# Questions and answers on a binder for the ribonuclease P protein component of Buchnera aphidicola

Target, the ribonuclease P protein component: MYYVFLKKMKLLTSLHFKYVFNQANKVQCKELIILERKNFLMFSRLGISISKKKIKNSCKRNKIKRVIRESFRLVHKKLINSDFVVVVNTCSLSIDSKLLAKKLGELWVYYYQ

Starting design, a 74-residue minibinder: EDFMDEDYEELSLSEKAMLFEVGLIYGKQYVEENGSDVTLEEVIEYLRENFEQGEKFAKVFDEFPEFEEELFSQ

The complexes are generated by a model and the effects on binding are predicted from them, so nothing here has been measured.

## Step 1: E9S

Problem: The binder's E9 lies in the loop before helix 1 and has no steady contact with the target. The substitution E9S swaps its charged side chain for a small polar one. Does a residue that touches nothing matter?

Solution: E9S is predicted to bind better than the starting design, and it becomes the running best. S9 has no steady target contact either, so the interface doesn't explain the gain.

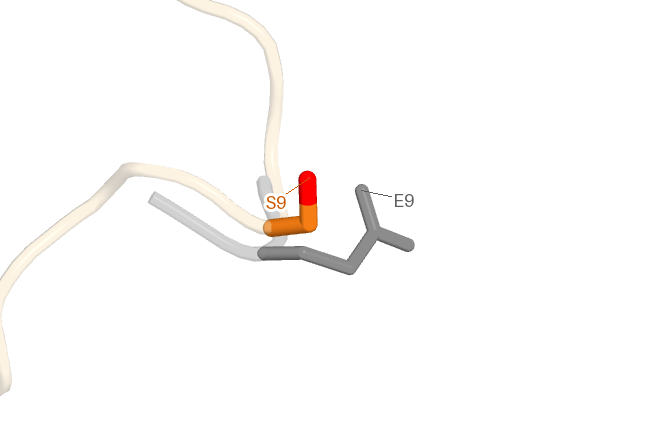
Close-up of E9S, old side chain in gray and new one in orange; no target residue (blue elsewhere) is close enough to be drawn. The close-ups each come from a single predicted structure, whose polar contacts are dashed; the text goes by what most predictions agree on, which may be fewer bonds.

## Step 2: D2Y + K16M + E33W

Problem: Three binder residues change together. D2, in the N-terminal loop, packs against the target's G47 and hydrogen-bonds to the backbone of I48. K16, in helix 1, only grazes F21. E33, at the far end of that helix, forms a salt bridge with K54. Can larger or more hydrophobic side chains replace them?

Solution: Computed binding goes down sharply, and the running best stays as it was. The variant has no reliably predicted interface, so its new contacts can't be read. Losing the negative charge that faces K54 may contribute, but the three substitutions can't be separated.

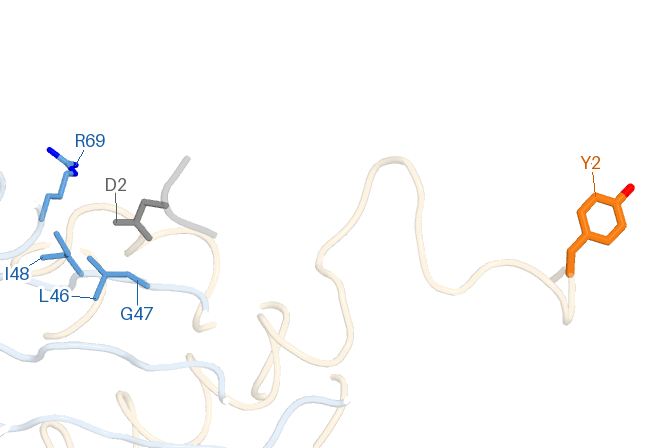
Close-up of D2Y, laid onto the earlier design's pose, with the target's L46, G47, I48 and R69.

## Step 3: E52D + D62E

Problem: E52 sits in the loop after helix 2, where it packs on the target's K52 and forms salt bridges with R61 and K65. D62, in helix 3, has no steady contact. Both substitutions keep the negative charge and change only the side chain's length. Is length important here?

Solution: There is a predicted gain, and both substitutions are carried forward. D52 forms salt bridges with K52 and K65 but no longer with R61, while E62 still touches nothing steadily. Elsewhere, L13 moves from F21 to H16 and F17, F64 loses F21, and E66 loses F17. The retained charge suits the lysines, but the contacts don't show why the shorter acid would be better.

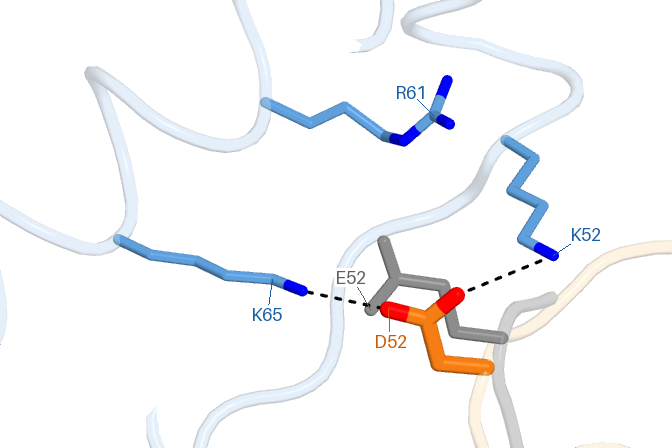
Close-up of E52D with the target's K52, R61 and K65.

## Step 4: M18Y + E21S + F64I

Problem: In helix 1, M18 packs on the target's L35, E36, R37 and V85, while E21 packs on F21 and L35 and forms a salt bridge with R37. F64, in a loop near the C-terminus, packs on T13 and F17. What happens when all three change?

Solution: Predicted binding is far weaker, so the running best is kept. No dependable interface is predicted for the variant. Serine can't replace the charge that E21 offers R37, which is one possible reason, though the loss can't be assigned to any single substitution.

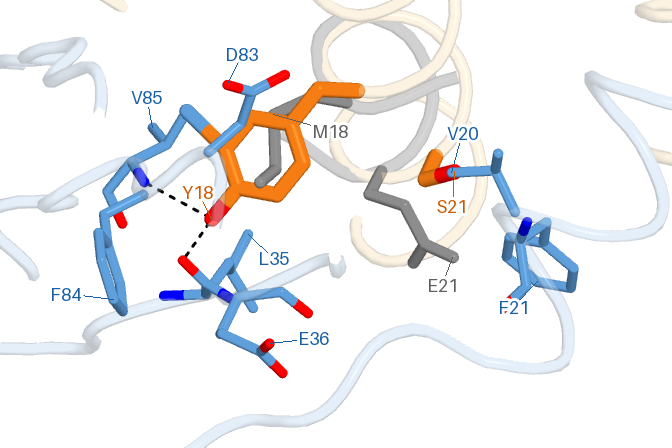
Close-up of M18Y and E21S with the target's V20, F21, L35, E36, D83, F84 and V85.

## Step 5: V60A + F64D

Problem: V60, in helix 3, lightly touches the target's F17, and F64 packs on T13 and F17. One substitution trims a side chain and the other puts an acid in place of an aromatic ring. Does this patch tolerate that?

Solution: The pair is predicted to bind much worse, and neither substitution is kept. Once more the model offers no interface to trust. A charged aspartate is probably a poor neighbor for F17, but V60A came along with it, so the cause stays shared.

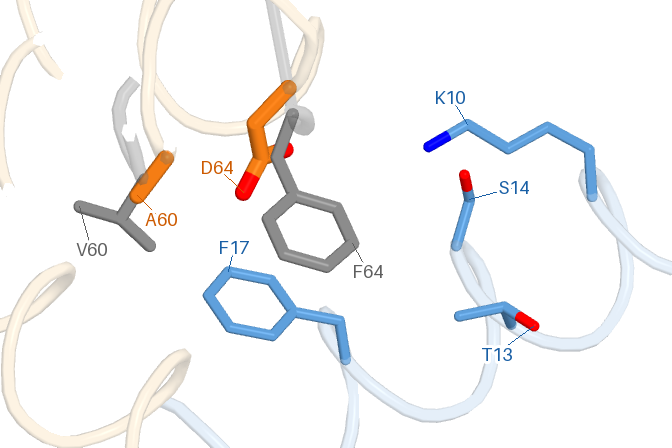
Close-up of F64D and V60A, laid onto the earlier design's pose, with the target's K10, T13, S14 and F17.

## Step 6: L13E

Problem: L13, near the start of helix 1, packs on the target's H16 and F17. L13E is a single substitution, so its effect can be read directly. Can a charged residue take the place of a hydrophobic one here?

Solution: A large predicted loss follows, and L13 stays in the running best. E13 makes only slight contact with H16 and V20. The likely reason is polarity: a charged side chain gains little beside F17 and V20.

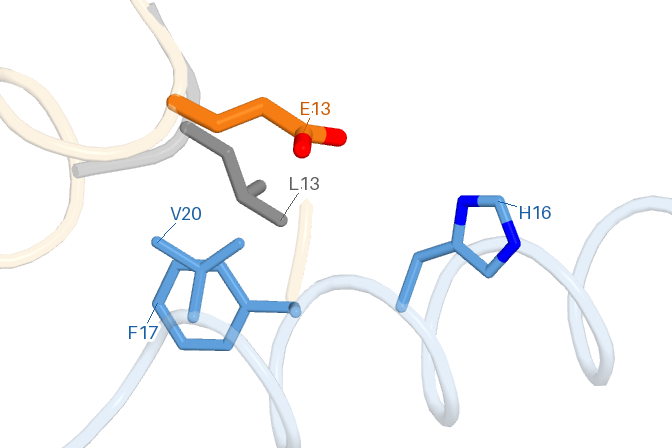
Close-up of L13E with the target's H16, F17 and V20.

## Step 7: F3R + S14R + M18V

Problem: F3, in the N-terminal loop, packs on the target's R45, L46, G47, D83 and V85. S14, in helix 1, brushes V20 and R37. M18 packs on L35, E36, R37 and V85. Can arginine serve at the first two positions, and a smaller valine at the third?

Solution: Computed binding falls a long way, and the running best is unchanged. The variant's placement on the target is too uncertain to give contacts. Two added positive charges near R45 and R37 could repel them, but M18V may also share the blame.

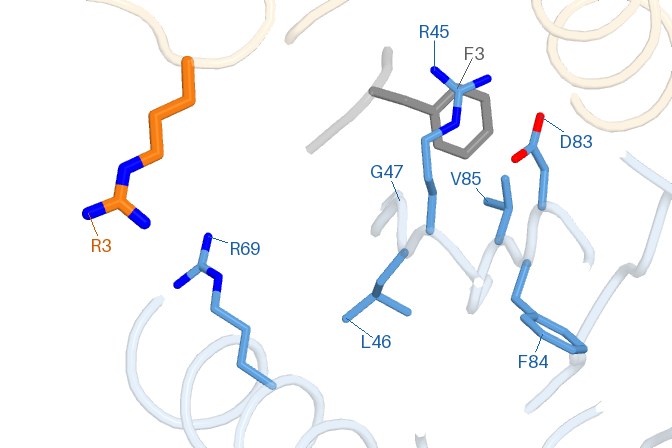
Close-up of F3R, laid onto the earlier design's pose, with the target's R45, L46, G47, R69, D83, F84 and V85.

## Step 8: E15K + A17V + E21D

Problem: All three residues are in helix 1. E15 forms a salt bridge with the target's R45 and lies close to the like-charged D83. A17 packs on F17 and V20. E21 packs on F21 and L35 and pairs with R37. Does the helix keep its place when they change together?

Solution: It doesn't: the binder takes up a different pose, and predicted binding is much weaker. The running best stands. K15 has no steady contact, V17 packs on the target's L15 and Y19, and D21 hydrogen-bonds to H16 and forms a salt bridge with R45. E15K puts a positive charge where R45 had a negative partner, a plausible part of the loss, though not an isolated one.

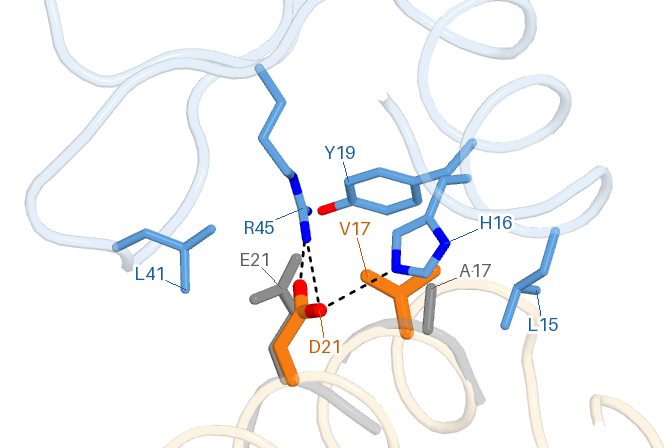
Close-up of E21D and A17V, with the old binder laid onto the new pose and the target's L15, H16, Y19, L41 and R45.

## Step 9: Y26H + Q29V + N50D

Problem: Y26, in helix 1, hydrogen-bonds to the target's S49, both side chain and backbone, and packs on S49 and V87. Q29, one turn further along, hydrogen-bonds to N89. N50, at the end of helix 2, shares a backbone-to-backbone hydrogen bond with K52. What do a smaller aromatic, a hydrophobic residue and an acid do in their places?

Solution: The trio is predicted to bind better, and all three substitutions join the running best. H26 hydrogen-bonds to S49 and N89 and packs on N89, where V29 also packs. D50 keeps the backbone pairing with K52, hydrogen-bonds to S51 and to the backbone of K52 and K53, and packs on all three residues. Y46 gains a hydrogen bond to N89, while L13 loses F17 and I25 loses I33. An acid beside two lysines makes sense by charge, but the gain belongs to the set.

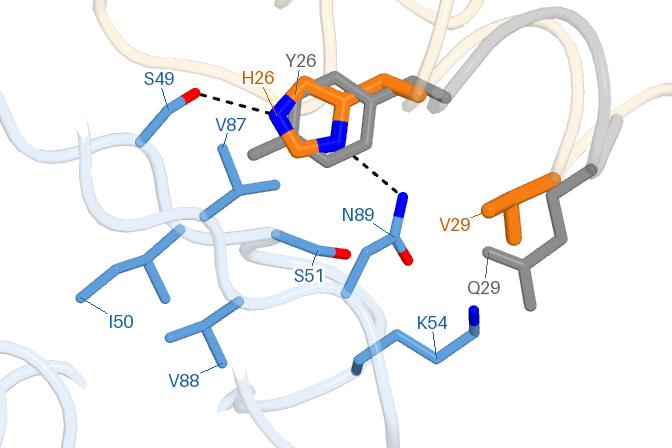
Close-up of Y26H and Q29V with the target's S49, I50, S51, K54, V87, V88 and N89.

## Step 10: A17S + D50E

Problem: A17 now packs on the target's V20. D50 has the dense contacts with S51, K52 and K53 just described. A17S adds a polar group, and D50E keeps the charge on a longer side chain. Is the charge enough?

Solution: Predicted binding drops heavily, and the running best remains. S17 packs on F17 and hydrogen-bonds to R37. E50 keeps its hydrogen bonds to S51 and the backbone of K53, but loses its packing on K52 and the bond to that residue's backbone. H26 and V29 both lose N89. The longer acid may fit less well, although A17S could also contribute.

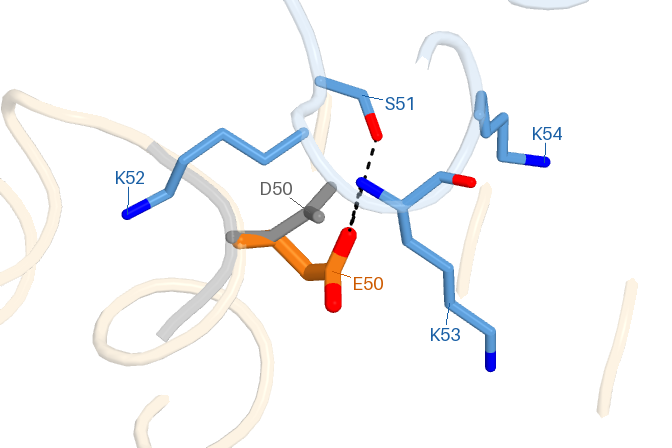
Close-up of D50E with the target's S51, K52, K53 and K54.

## Step 11: F64Y

Problem: F64 packs on the target's F17. F64Y, made alone, keeps the aromatic ring and adds a hydroxyl. Does the addition count?

Solution: Computed binding is essentially level, so the substitution isn't adopted. Y64 packs on F17 and F21. Keeping an aromatic ring probably preserves what matters here, and the extra contact brings no predicted gain.

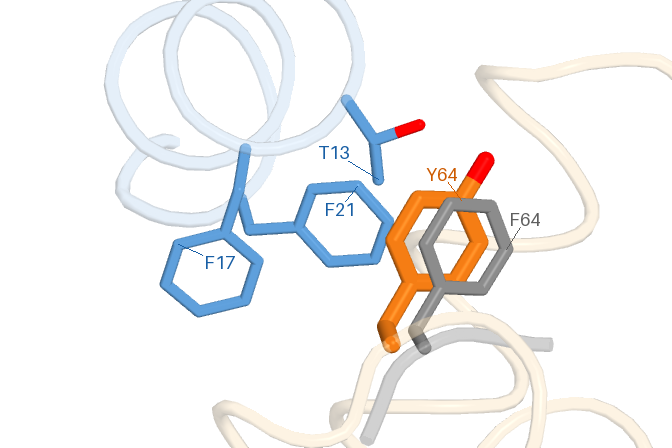
Close-up of F64Y with the target's T13, F17 and F21.

## Step 12: S14Y + D50E + Q53T

Problem: S14 barely reaches the target's R37. D50 holds S51, K52 and K53. Q53, in the loop after helix 2, hydrogen-bonds to S49 and to the backbone of I48, and packs on S49. Can a bulkier residue at 14 make up for changes at the other two?

Solution: The variant is predicted to bind far worse, and the running best is retained. Y14 does pack on V20 and F40, but T53 has no steady contact, E50 loses K52's packing and backbone bond, and H26 and V29 lose N89. Threonine is shorter than glutamine, which may be why S49 is lost. The shares of the three can't be told apart.

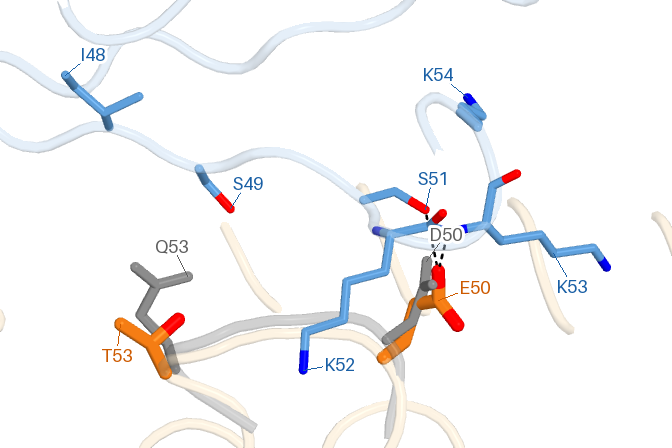
Close-up of D50E and Q53T with the target's I48, S49, S51, K52, K53 and K54.

## Step 13: D50K

Problem: Here D50 changes alone, from an acid to a base, facing the target's S51, K52 and K53. How much does the sign of the charge matter?

Solution: A great deal, by prediction: the loss is large, and D50 stays. The model can't settle on an interface for the variant. Repulsion between K50 and the target's lysines is the likely reason.

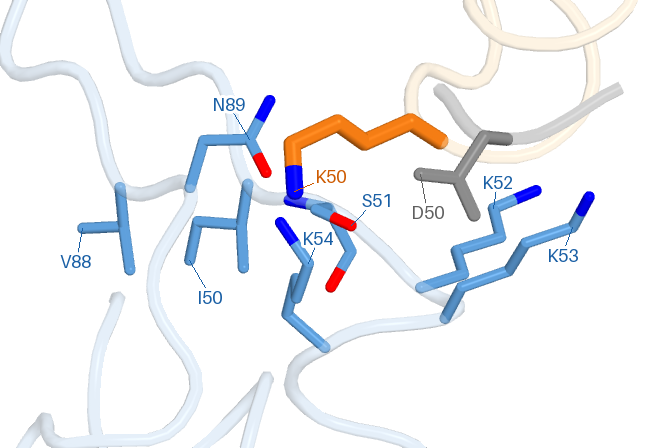
Close-up of D50K, laid onto the earlier design's pose, with the target's I50, S51, K52, K53, K54, V88 and N89.

## Step 14: K16E + F51L

Problem: K16 has no steady contact. F51, in the loop after helix 2, packs on the target's I50 and S51. Can leucine replace the ring while K16 changes its charge?

Solution: Predicted binding is weaker, and the running best holds. L51 makes only light contact with S49, I50, S51 and K52, and E16 grazes F21. M4 loses G47, Y46 loses its hydrogen bond to N89, and D50 no longer packs on K52, despite new packing by I25 and H26. Leucine's smaller, non-aromatic side chain may fill this spot less well, but K16E isn't ruled out.

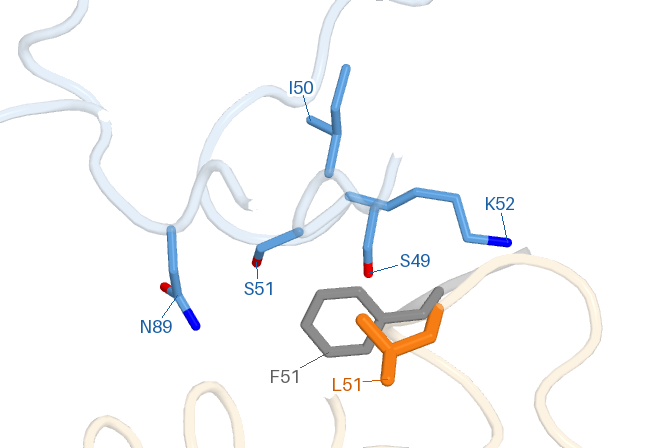
Close-up of F51L with the target's S49, I50, S51, K52 and N89.

## Step 15: E33I

Problem: E33, late in helix 1, forms a salt bridge with the target's K54. E33I removes the charge and changes nothing else. Is that one pairing worth keeping?

Solution: The prediction says yes: computed binding goes down, and E33 is kept. I33 has no steady contact, M4 loses G47, and H26 loses N89. An uncharged isoleucine can't pair with K54, the simplest explanation for the loss.

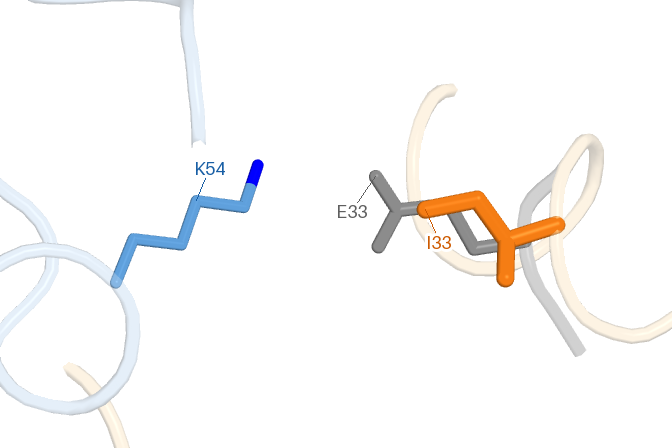
Close-up of E33I with the target's K54.

## Step 16: E70W

Problem: E70, in helix 4, has no steady target contact. E70W brings in a large aromatic side chain. Does new contact area help?

Solution: No real change is predicted, and the running best stays. W70 packs on the target's F17 and F21, as an aromatic residue plausibly would, yet these contacts earn no predicted gain.

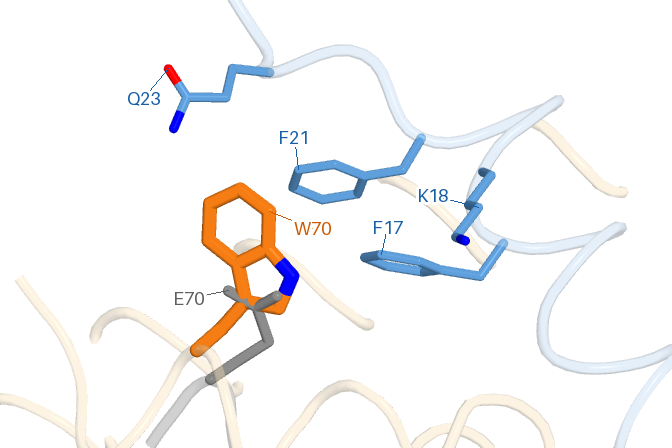
Close-up of E70W with the target's F17, K18, F21 and Q23.

## Step 17: M18L + D50E

Problem: M18 packs on the target's L35, E36, R37 and V85, and D50 holds S51, K52 and K53. M18L is a mild hydrophobic exchange, and D50E lengthens the acid. Does the interface absorb both?

Solution: A large predicted loss says it doesn't, and neither is carried forward. L18 still packs on L35, R37 and V85 and adds D83. E50 again loses its packing on K52 and the bond to K52's backbone, and H26 and V29 lose N89. The longer acid is a reasonable suspect, but M18L isn't cleared.

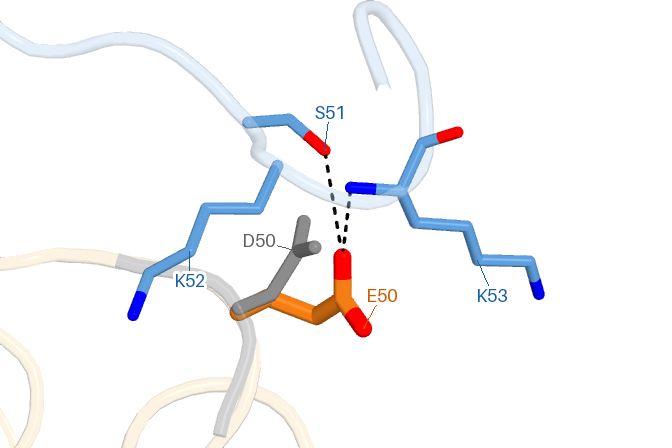
Close-up of D50E with the target's S51, K52 and K53.

## Step 18: I25V + D52P + F57W

Problem: I25, in helix 1, packs on the target's L35. D52 forms salt bridges with K52 and K65. F57, in helix 3, just reaches S49. What happens when the acid gives way to proline and the two hydrophobic residues change size?

Solution: The set is predicted to bind worse, leaving the running best in place. V25 still packs on L35 and W57 still only skims S49, but P52 has no steady contact. M4 loses G47, V22 loses V87, and Q53 loses its hydrogen bond to S49. Proline has no charge to offer the two lysines, a likely but unisolated cause.

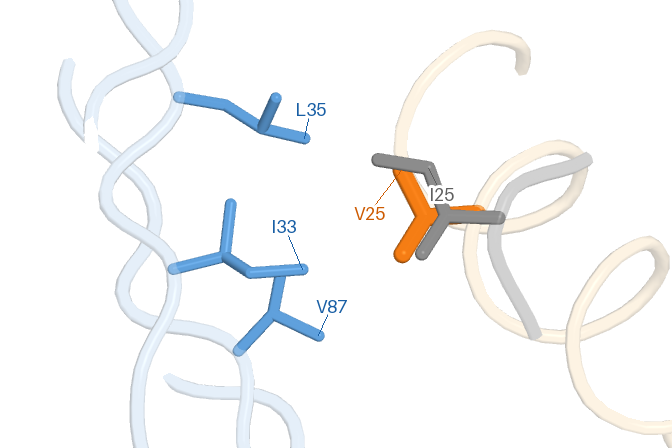
Close-up of I25V with the target's I33, L35 and V87.

## Step 19: E1D + A17P + F51L

Problem: E1, at the N-terminus, faintly touches the target's L46. A17 packs on V20, and F51 packs on I50 and S51. Can these three positions change together?

Solution: There is a predicted loss, and the running best isn't replaced. The pose shifts. D1 has no steady contact, P17 packs on F21 and R37, and L51 makes only light contacts. E10 gains a salt bridge with R69, and L11 packs on R45 and pairs with L46 through the backbone, but D2 loses G47 and I48 and F3 loses R45. Leucine's smaller size may again matter at 51, though the shift blurs any single cause.

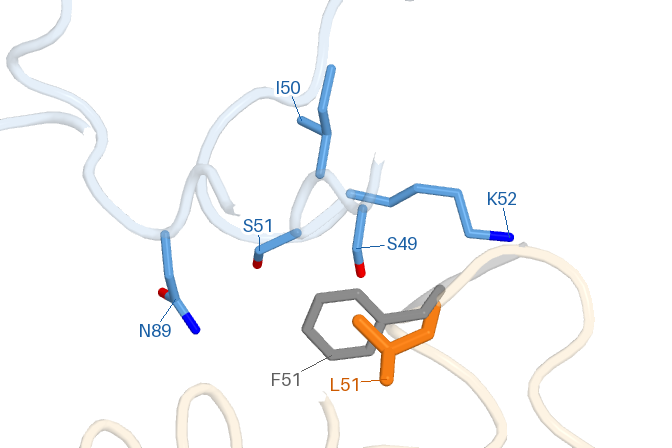
Close-up of F51L with the target's S49, I50, S51, K52 and N89.

## The overall best

The best design is the one reached at step 9. It carries E9S, E52D, D62E, Y26H, Q29V and N50D, and is predicted to bind far better than the starting design.

Final design: EDFMDEDYSELSLSEKAMLFEVGLIHGKVYVEENGSDVTLEEVIEYLREDFDQGEKFAKVFEEFPEFEEELFSQ

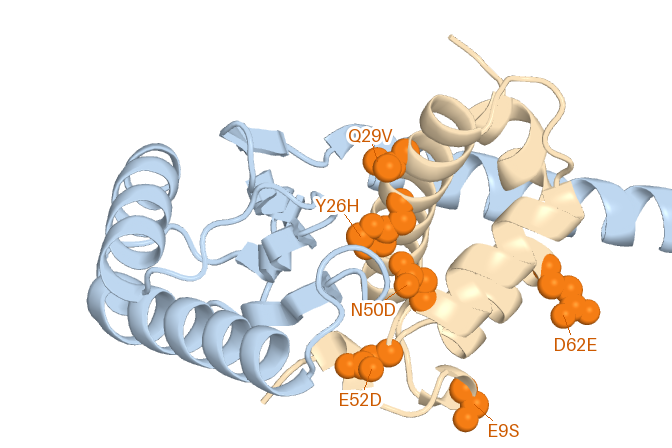
The whole final complex, target in pale blue and binder in pale orange, with the side chains that differ from the start as orange spheres.

## What this target wants from a binder

The predictions favor acids facing the target's basic residues. At position 50, aspartate beside K52 and K53 is the preferred choice: lysine alone brings a large predicted loss, and glutamate appears only in losing combinations. E33 opposite K54 is supported by a single substitution. D52 near K52 and K65, and E15 opposite R45, fit the same pattern, but were only tested in company.

They also favor hydrophobic side chains along helix 1 and the N-terminal loop. L13 shouldn't become charged, even though its contacts in the final model are slight. F3 and M18 cover the target's L35, V85 and G47 region, and every combination that changes them loses, without showing which change is responsible. At 64, an aromatic ring facing F17 is the safe choice, since tyrosine matches phenylalanine; isoleucine and aspartate fail only alongside other changes. F51 over I50 and S51 looks better than leucine, with the same caution.

Around S49 and N89, H26, V29 and Q53 suit the site as a group. What to avoid is positive charge near the lysines, lost charge opposite K54, and the assumption that more contact means better binding: W70 adds packing without a predicted gain, while E9S is predicted to help without touching the target.